The target is a DUF3261 domain-containing protein from Pseudoxanthomonas.

Target sequence: MHRTCLPLLTCLLLSACQGASDPPSRPAGAAAAAAPTPAQRVTASMQAFQDARSFHAQMTLEGAHQSTTVLDFVAPDRYRVQMPIGTQVIIGNVLYLQSQGRTRKMPLPEGAVAQWRDPMRLQAGQANLQVSAQGRTVVEGIQAEQFLVRNGAGQQPVQFLYWIGPDGLPLQLRHQGVSQGQPYTMTVRYSRFNDPAIVIDTPIASE

Starting nanobody, numbered sequentially along the chain: QVQLQESGGGLVQPGGSLRLSCAASGTIFGMSTMGWYRQAPGKERELVASINFFGIAKYAESVEGRFTISRDNVKNTLYLQMNSLKPEDTAMYYCRDGLLGSWGQGTQVTVSS

The predicted pose of the binder on its target:
């Protein structure tokens, strides 16, 4: 009787029916995939930062004294640091000090600049961060999401502000320190991610 | 060239407090991860605490909650506030510049009743 064989033949065609019996069996646990937490948002942003091929950063210190440091990076291991007293270039584990028209080379220990690409120390598994979202804002004409980040270590936990730009990369970091009882503000502004115009050549050592 | 000079060590009773300072002279302090290390007699030098240029700190488990690392990027000075000191905290304490790998000469901390 083809009606009983029809169930068996339908079972063979029900390789697709076994697929059809699968659609209603969504795991209940998958429905618990909520929106990322603020901490997950900041962590993902810092991971994207670490994967960038290049960037420009401007670090300003404001308060009783003011200074500006400019950092350029080109992956995997090229850095240029510009300060009022001179320019330093780091390539791999070699520091090139440029001062008074002279360039000196000196070795750096392994990992010396690692935290420049991981300022939150997330890749080292050492972050103890509490993050709260503070809403949307505009930073120099660019829309951003603002986060307060707290490091809970010690008796006076460090806190700082983290801005995520429209591409998920950090736009700005800011925190306050204290010098002789007076507050100062340190701000790092990031730009020019993956800009091929950023080039860091190996300096020619003098003499 | 970075020059590092530690100070603030001394003799203190258990449960007491000390504040260590490390004065740095160098143009890269603000871009360097700074650290405090200690070495007790017959032991290897160990990390106590480190702090990056943005102020994010890491602590050894043995000192977390008792010690606080901080930095003054205006004066290029590193600090270690040590509270609830124990005899096992007795050691020579060293400041380290993580960028150049430079060490200070050390300051002795002795915790004894």
């Amino acid at each position: 009787m083809h009606r009983t064989c029809l169930p068996l033949l339908t079972c063979l065609l029900l390789s697709a029916c076994q697929g059809a019996s699968d659609p209603p069996s969504r795991p209940a646990g998958a429905a618990a995939a909520a929106a990322p937490t603020p901490a997950q948002r900041v962590t993902a942003s810092m991971q994207a930062f670490q994967d960038a091929r290049s960037f420009h950063a401007q670090m300003t210190l404001e308060g009783a004294h003011q200074s500006t440091t400019v950092l350029d990076f080109v992956a995997p291991d090229r850095y240029r640091v510009q300060m009022p007293i001179g320019t330093q270039v780091i390539i791999g584990n070699v520091l090139y000090l440029q001062s008074q028209g002279r360039t000196r080379k000196m070795p750096l220990p392994e990992g010396a600049v690692a935290q420049w690409r991981d300022p939150m120390r997330l890749q080292a598994g050492q972050a103890n961060l509490q993050v709260s979202a503070q809403g949307r804002t505009v930073v120099e004409g660019i829309q951003a999401e603002q986060f307060l980040v707290r490091n809970g270590a010690g008796q006076q936990p460090v806190q700082f502000l983290y801005w995520i730009g429209p591409d998920g990369l950090p736009l700005q970091l800011r925190h306050q320190g204290v010098s002789q009882g007076q507050p100062y503000t340190m701000t790092v502004r990031y730009s020019r991610f993956n800009d091929p115009a950023i080039v860091i050549d190996t300096p020619i050592a003098s003499e | 060239q970075v020059q590092l000079q530690e100070s603030g060590g001394g003799l203190v009773q258990p449960g007491g407090s000390l504040r260590l300072s490390c004065a740095a002279s160098g143009t890269i302090f603000g871009m360097s991860t700074m650290g405090w290390y200690r070495q007790a007699p017959g032991k290897e030098r160990e990390l106590v605490a480190s702090i990056n240029f943005f102020g994010i700190a890491k602590y050894a488990e043995s000192v977390e909650g008792r010690f606080t690392i901080s930095r003054d990027n205006v004066k290029n000075t590193l600090y270690l506030q040590m509270n609830s000191l124990k005899p096992e905290d007795t050691a020579m304490y060293y400041c380290r510049d993580g960028l150049l790998g430079s060490w200070g000469q050390g300051t002795q901390v002795t915790v004894s009743s």

All structures and binding outcomes here come from computation, and none has been measured in an experiment.

The first mutant has isoleucine in place of Leu99 and phenylalanine in place of Leu100, both in CDR3. Predicted affinity increases. Leu100 only grazes the target, whereas the phenylalanine rests against the target's Leu95, Met106 and Leu108. Ile99 keeps contact with the target's Trp116 but gives up Ala112. Better coverage of a hydrophobic patch by the ring is a plausible cause, though the two changes are not separated. This mutant becomes the parent.

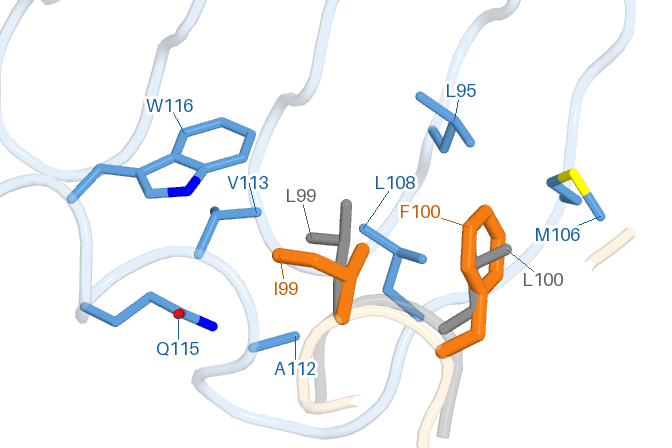
The changes at 99 and 100 near the target's Leu95, Met106, Leu108 and Trp116, with old side chains gray, new ones orange and target residues blue. The close-ups each come from a single predicted structure, whose polar contacts are dashed; the text counts only contacts that most of the models share.

Next come aspartate in place of Asn52 in CDR2 and valine in place of Phe100. The result is a much poorer predicted binder, and the parent stays. Asp52 forms a salt bridge with the target's Arg121 but lacks the asparagine's hydrogen bond to the backbone of target Pro119. The smaller Val100 no longer reaches target Leu108, and the pose shifts. A new salt bridge evidently does not guarantee a net gain.

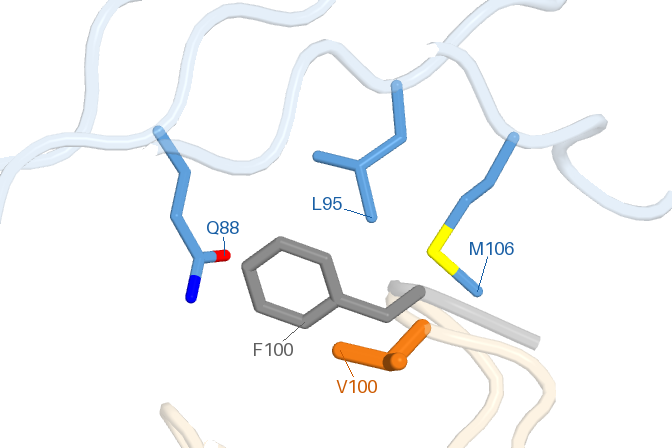
Valine in place of Phe100 near target Gln88, Leu95 and Met106, with the old binder laid onto the new pose.

With leucine in place of Gly98 in CDR3 and, again, valine in place of Phe100, predicted affinity decreases sharply. No reliable complex emerges, so new contacts cannot be read. In the parent, which is kept, the Gly98 backbone hydrogen-bonds to the target's Gln115, and a bulky side chain might disturb that arrangement. Val100 is common to both setbacks, which casts suspicion on it without isolating it.

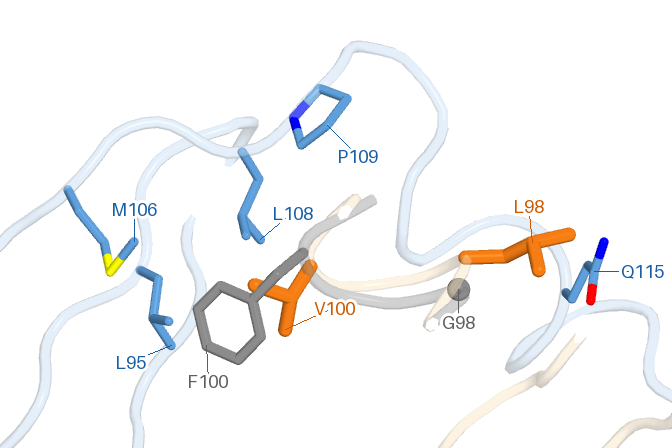
The changes at 98 and 100, with target Leu95, Met106, Leu108 and Gln115.

Lysine in place of Thr33 in CDR1, together with tryptophan in place of Lys58 in CDR2, gives a poorer predicted binder. Both new residues lie against the target's Leu122, but Trp58 lacks the lysine's contact with target Arg121 and its hydrogen bond to the Ala124 backbone. The binder's Ser50 and Asn52 also let go of Arg121. The new packing seems not to repay these losses, and the parent is unchanged.

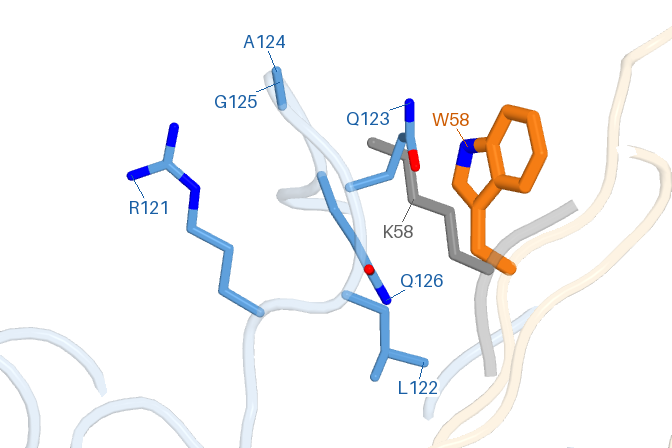
Tryptophan in place of Lys58, beside target residues Arg121 to Gln126.

Another mutant carries leucine in place of Thr33 and valine in place of Ile56 in CDR2. Predicted affinity decreases steeply, so neither is kept. Leucine touches the target's Gln115 without the threonine's hydrogen bonds. Valine, one carbon shorter than isoleucine, still meets target Arg121 and Phe160 but loses Met120 and Asn151. Either the lost polar bonds or the thinner packing could be responsible.

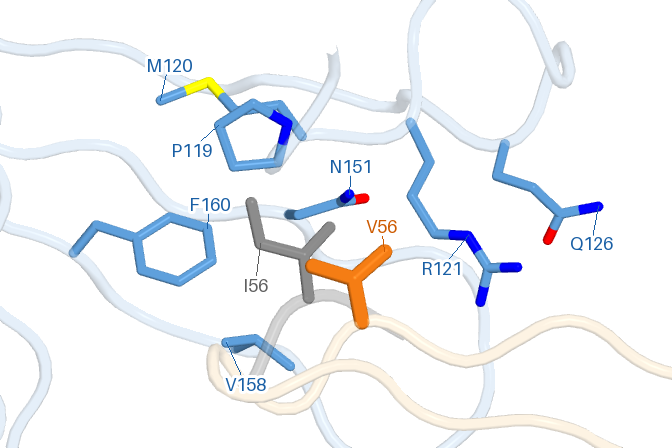
Valine in place of Ile56, with target Met120, Arg121, Asn151 and Phe160.

Isoleucine in place of Phe54 in CDR2 is paired with phenylalanine in place of Ile99. This is a better predicted binder and becomes the parent. Where Ile99 packs against only the target's Trp116, Phe99 also reaches Ile90, Leu95, Leu108 and Val113. Ile54 retains target Phe160, Leu173 and His175, exchanging Met186 and Val188 for Pro119. The broad nonpolar contact at 99 is an attractive explanation, but a better fit at 54 may also contribute.

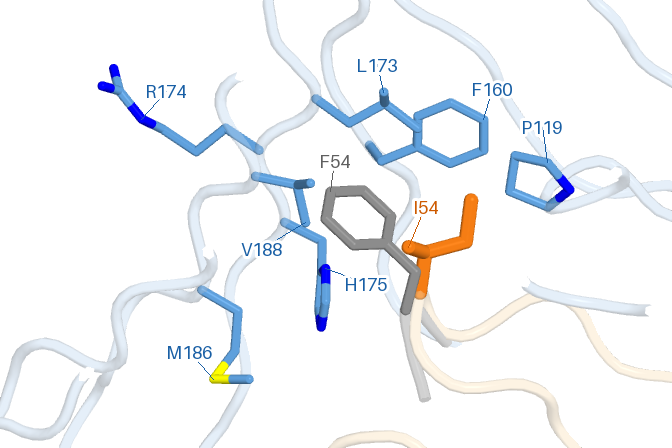
Isoleucine in place of Phe54, among target Pro119, Phe160, Leu173, His175, Met186 and Val188.

When CDR2 takes isoleucine in place of Ser50 and proline in place of Ile54, predicted affinity decreases greatly. Without a hydroxyl, position 50 loses its hydrogen bond to the target's Arg121. Pro54 keeps target Pro119, Phe160 and Leu173 but not His175. These modest losses hardly explain so large a drop; proline's rigid backbone may strain the loop. The parent stands.

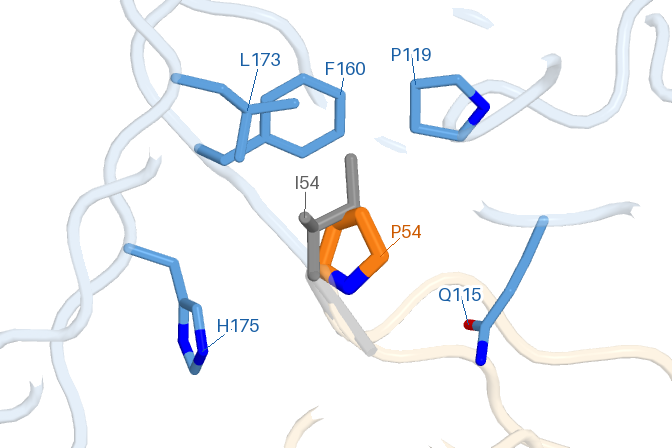
Proline in place of Ile54, with target Pro119, Phe160, Leu173 and His175.

Lysine in place of Thr33 returns, now with leucine in place of Ile51 in CDR2. Predicted affinity is about the same, and the parent is retained. Lys33 loses the hydrogen bond to the target's Gln115 and brings positive charge near target Arg121, while position 51 has little contact either way. The contacts suggest a penalty that does not appear, so the Thr33 bond may be dispensable in this parent.

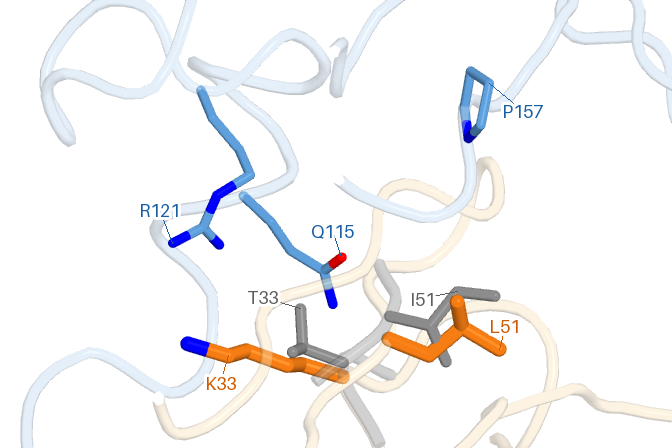
The changes at 33 and 51, with target Gln115, Arg121 and Pro157.

A CDR2 mutant with arginine in place of Ser50 and serine in place of Ala57 is neither a better nor a poorer predicted binder. Arg50 trades a hydrogen bond to the target's Arg121 for packing against Leu122. The Ser57 backbone bonds to target Gln123 and Asn151, while the binder's Ile56 loses Arg121. Gains and losses appear to cancel, and the changes are not carried forward.

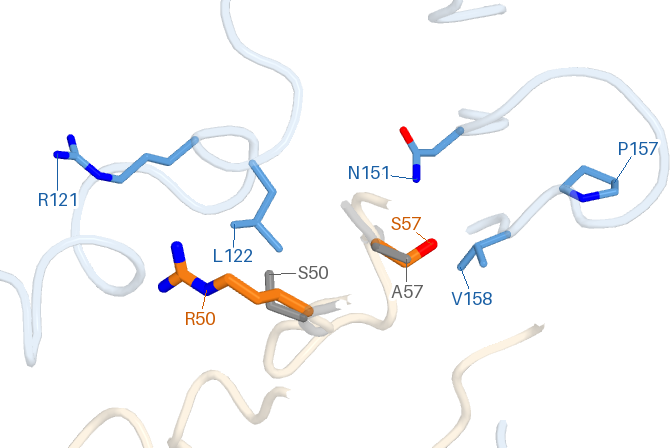
The changes at 50 and 57, with target Arg121, Leu122 and Asn151.

Aspartate in place of Ile51 and glutamate in place of Lys58 make a far poorer predicted binder. Glu58 forms a salt bridge with the target's Arg121, but the binder's Ile56 loses its hold on that residue, and Asp51 finds no lasting partner. Position 51 usually faces into a nanobody's core, so a charge there may unsettle the loop. The parent remains.

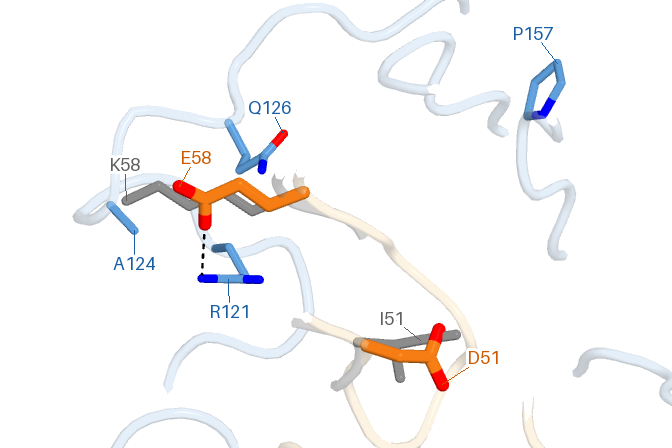
The changes at 51 and 58, near target Arg121, Ala124 and Gln126.

Combining leucine in place of Ile51 with phenylalanine in place of Ile54 decreases predicted affinity severely, and both are dropped. The complex cannot be modelled with confidence. Leu51 was tolerated alongside Lys33, which points toward the ring at 54, where the parent's isoleucine meets target Pro119, Phe160 and Leu173. Yet earlier parents carried Phe54, so any difficulty probably depends on the accompanying residues.

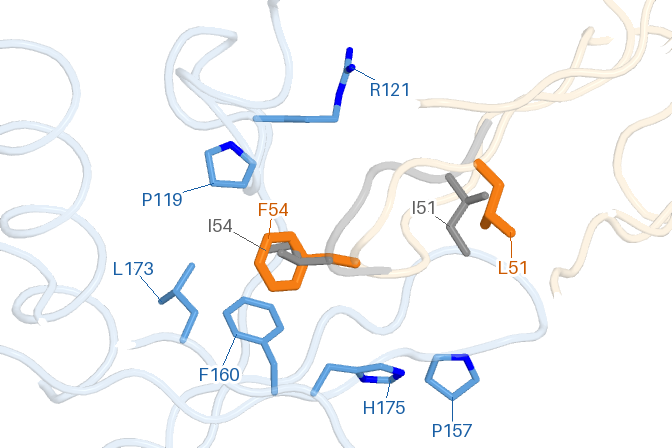
The changes at 51 and 54, with target Pro119, Phe160, Leu173 and His175.

With valine in place of Gly55 and threonine in place of Ala57, both in CDR2, predicted affinity increases. Glycine makes no steady contact, whereas Val55 packs against the target's Val158 and His175. Thr57 turns a glancing contact into a backbone hydrogen bond with target Asn151. The binder's Thr33 and Ser50 lose their hydrogen bonds, so extending the contact along CDR2 seems to matter more than keeping them. This mutant is the new parent.

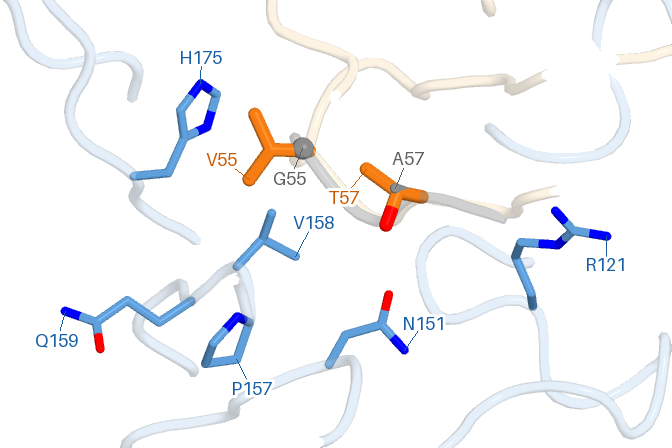
The changes at 55 and 57, with target Asn151, Val158 and His175.

Tryptophan in place of Met31 in CDR1, with valine in place of Ile54, leaves predicted affinity essentially level. Like methionine, Trp31 contacts the target's Met59, Leu71 and Trp116, and it hydrogen-bonds to Thr69 where methionine packs. Val54 touches the same target residues as isoleucine. Both sites appear to allow some variation in hydrophobic size, but the parent is not replaced.

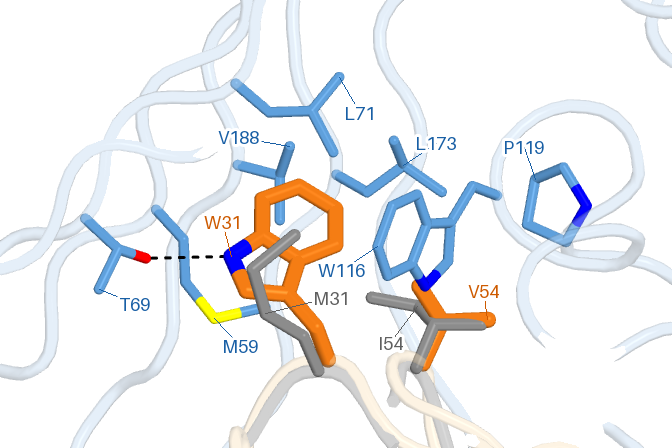
The changes at 31 and 54, with target Met59, Thr69, Leu71, Trp116, Pro119 and Leu173.

The next pair is phenylalanine in place of Ile56 and aspartate in place of Lys58. Predicted affinity hardly moves, so the parent is kept. Phe56 adds contacts with the target's Met120, Gln126 and Leu129, and Asp58 turns a like-charge pairing with target Arg121 into a salt bridge. The contacts do not explain the lack of gain, although removing water from charged groups can cost as much as pairing them returns.

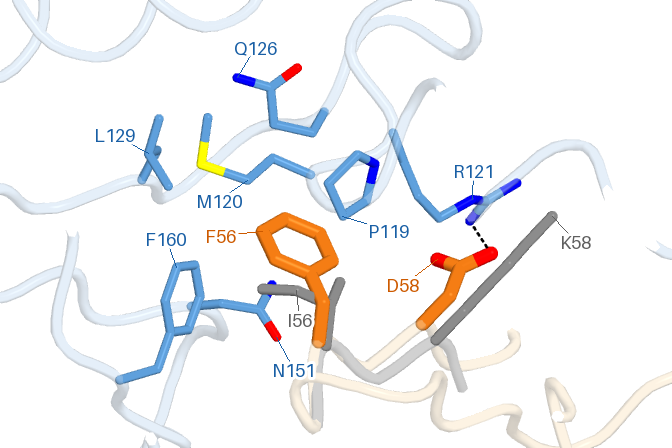
The changes at 56 and 58, with target Met120, Arg121, Gln126, Leu129 and Phe160.

Proline in place of Ser50 and threonine in place of Arg96 in CDR3 yield a much poorer predicted binder, and neither is adopted. Pro50 picks up the target's Leu122, and Thr96 loses a marginal contact with target Pro109. The pose shifts, and the binder's Ile56 leaves target Arg121. Since neither original residue has much contact in this parent, the cause may lie in how they support the loops.

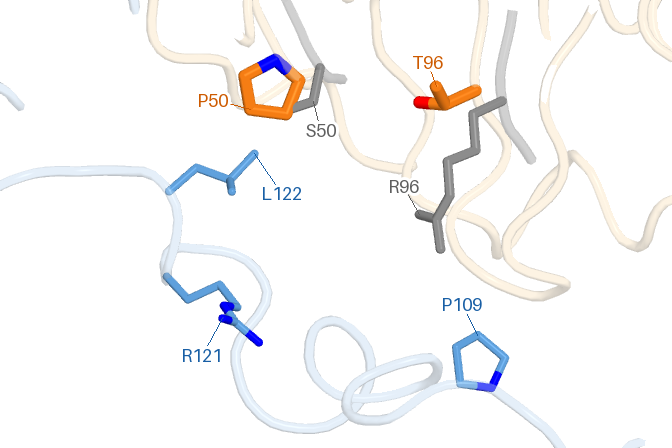
The changes at 50 and 96, with target Pro109, Arg121 and Leu122.

Given arginine in place of Ile54 and serine in place of Thr57, predicted affinity decreases drastically. The nanobody adopts a different pose, with Arg54 away from the target's Pro119, Phe160 and Leu173 and only brushing Ala124 to Gln126 and Ala153. Ser57 has no steady contact. Because serine was tolerated there in an earlier mutant, the likelier cause is a charge at a hydrophobic site. The parent stays.

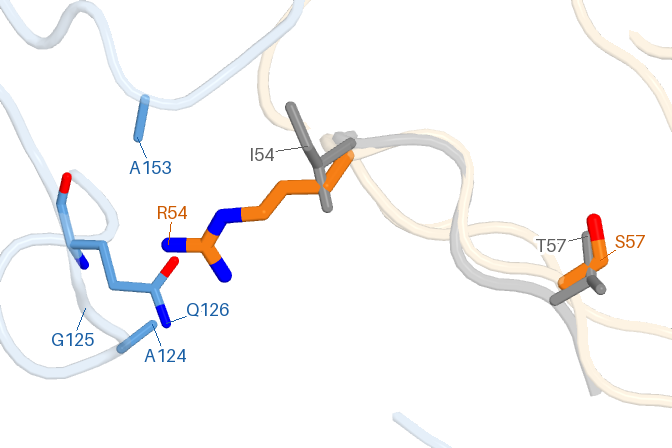
The changes at 54 and 57 near target Ala124, Gly125, Gln126 and Ala153, with the old binder laid onto the new pose.

The best design overall is that parent, which differs from the start by Ile54, Val55, Thr57, Phe99 and Phe100. It is a far better predicted binder than the starting nanobody, and its interface is modelled with confidence.

Final sequence: QVQLQESGGGLVQPGGSLRLSCAASGTIFGMSTMGWYRQAPGKERELVASINFIVITKYAESVEGRFTISRDNVKNTLYLQMNSLKPEDTAMYYCRDGFFGSWGQGTQVTVSS

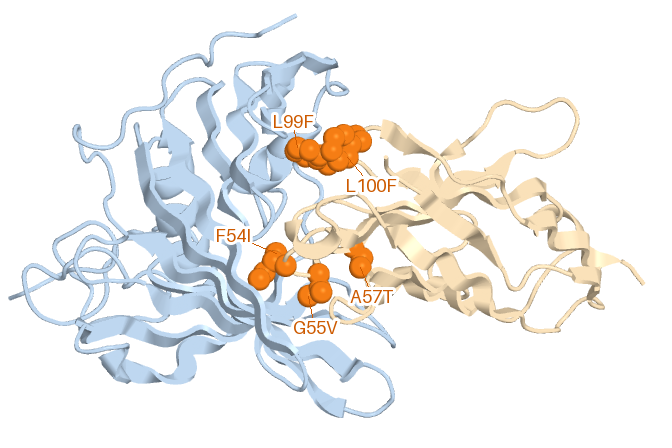
The final complex, with the target pale blue, the binder pale orange and side chains that differ from the start as orange spheres.

The predictions favor hydrophobic coverage of this target, though paired changes leave individual credit uncertain. In CDR3, they favor phenylalanines at 99 and 100, over the target's Ile90, Leu95, Met106, Leu108 and Trp116. In CDR2, they favor branched nonpolar residues at 54 and 55, against target Pro119, Phe160, Leu173, Val158 and His175, with isoleucine or phenylalanine at 56 and Thr57 bonding through its backbone to target Asn151. Methionine or tryptophan suits binder position 31, beside target Met59 and Trp116. The binder's Asn52, Phe53 and framework residues 71 to 75 also form part of the interface, the framework meeting target Ser179, Gln180 and Tyr184.

Changes to avoid, each seen only in much poorer predicted binders, include valine at binder position 56 or 100, leucine at 98, proline at 50 or 54, aspartate at 51 and arginine at 54. The target's Arg121 looks like an inviting partner for an acidic residue, but no mutant that forms that salt bridge increases predicted affinity.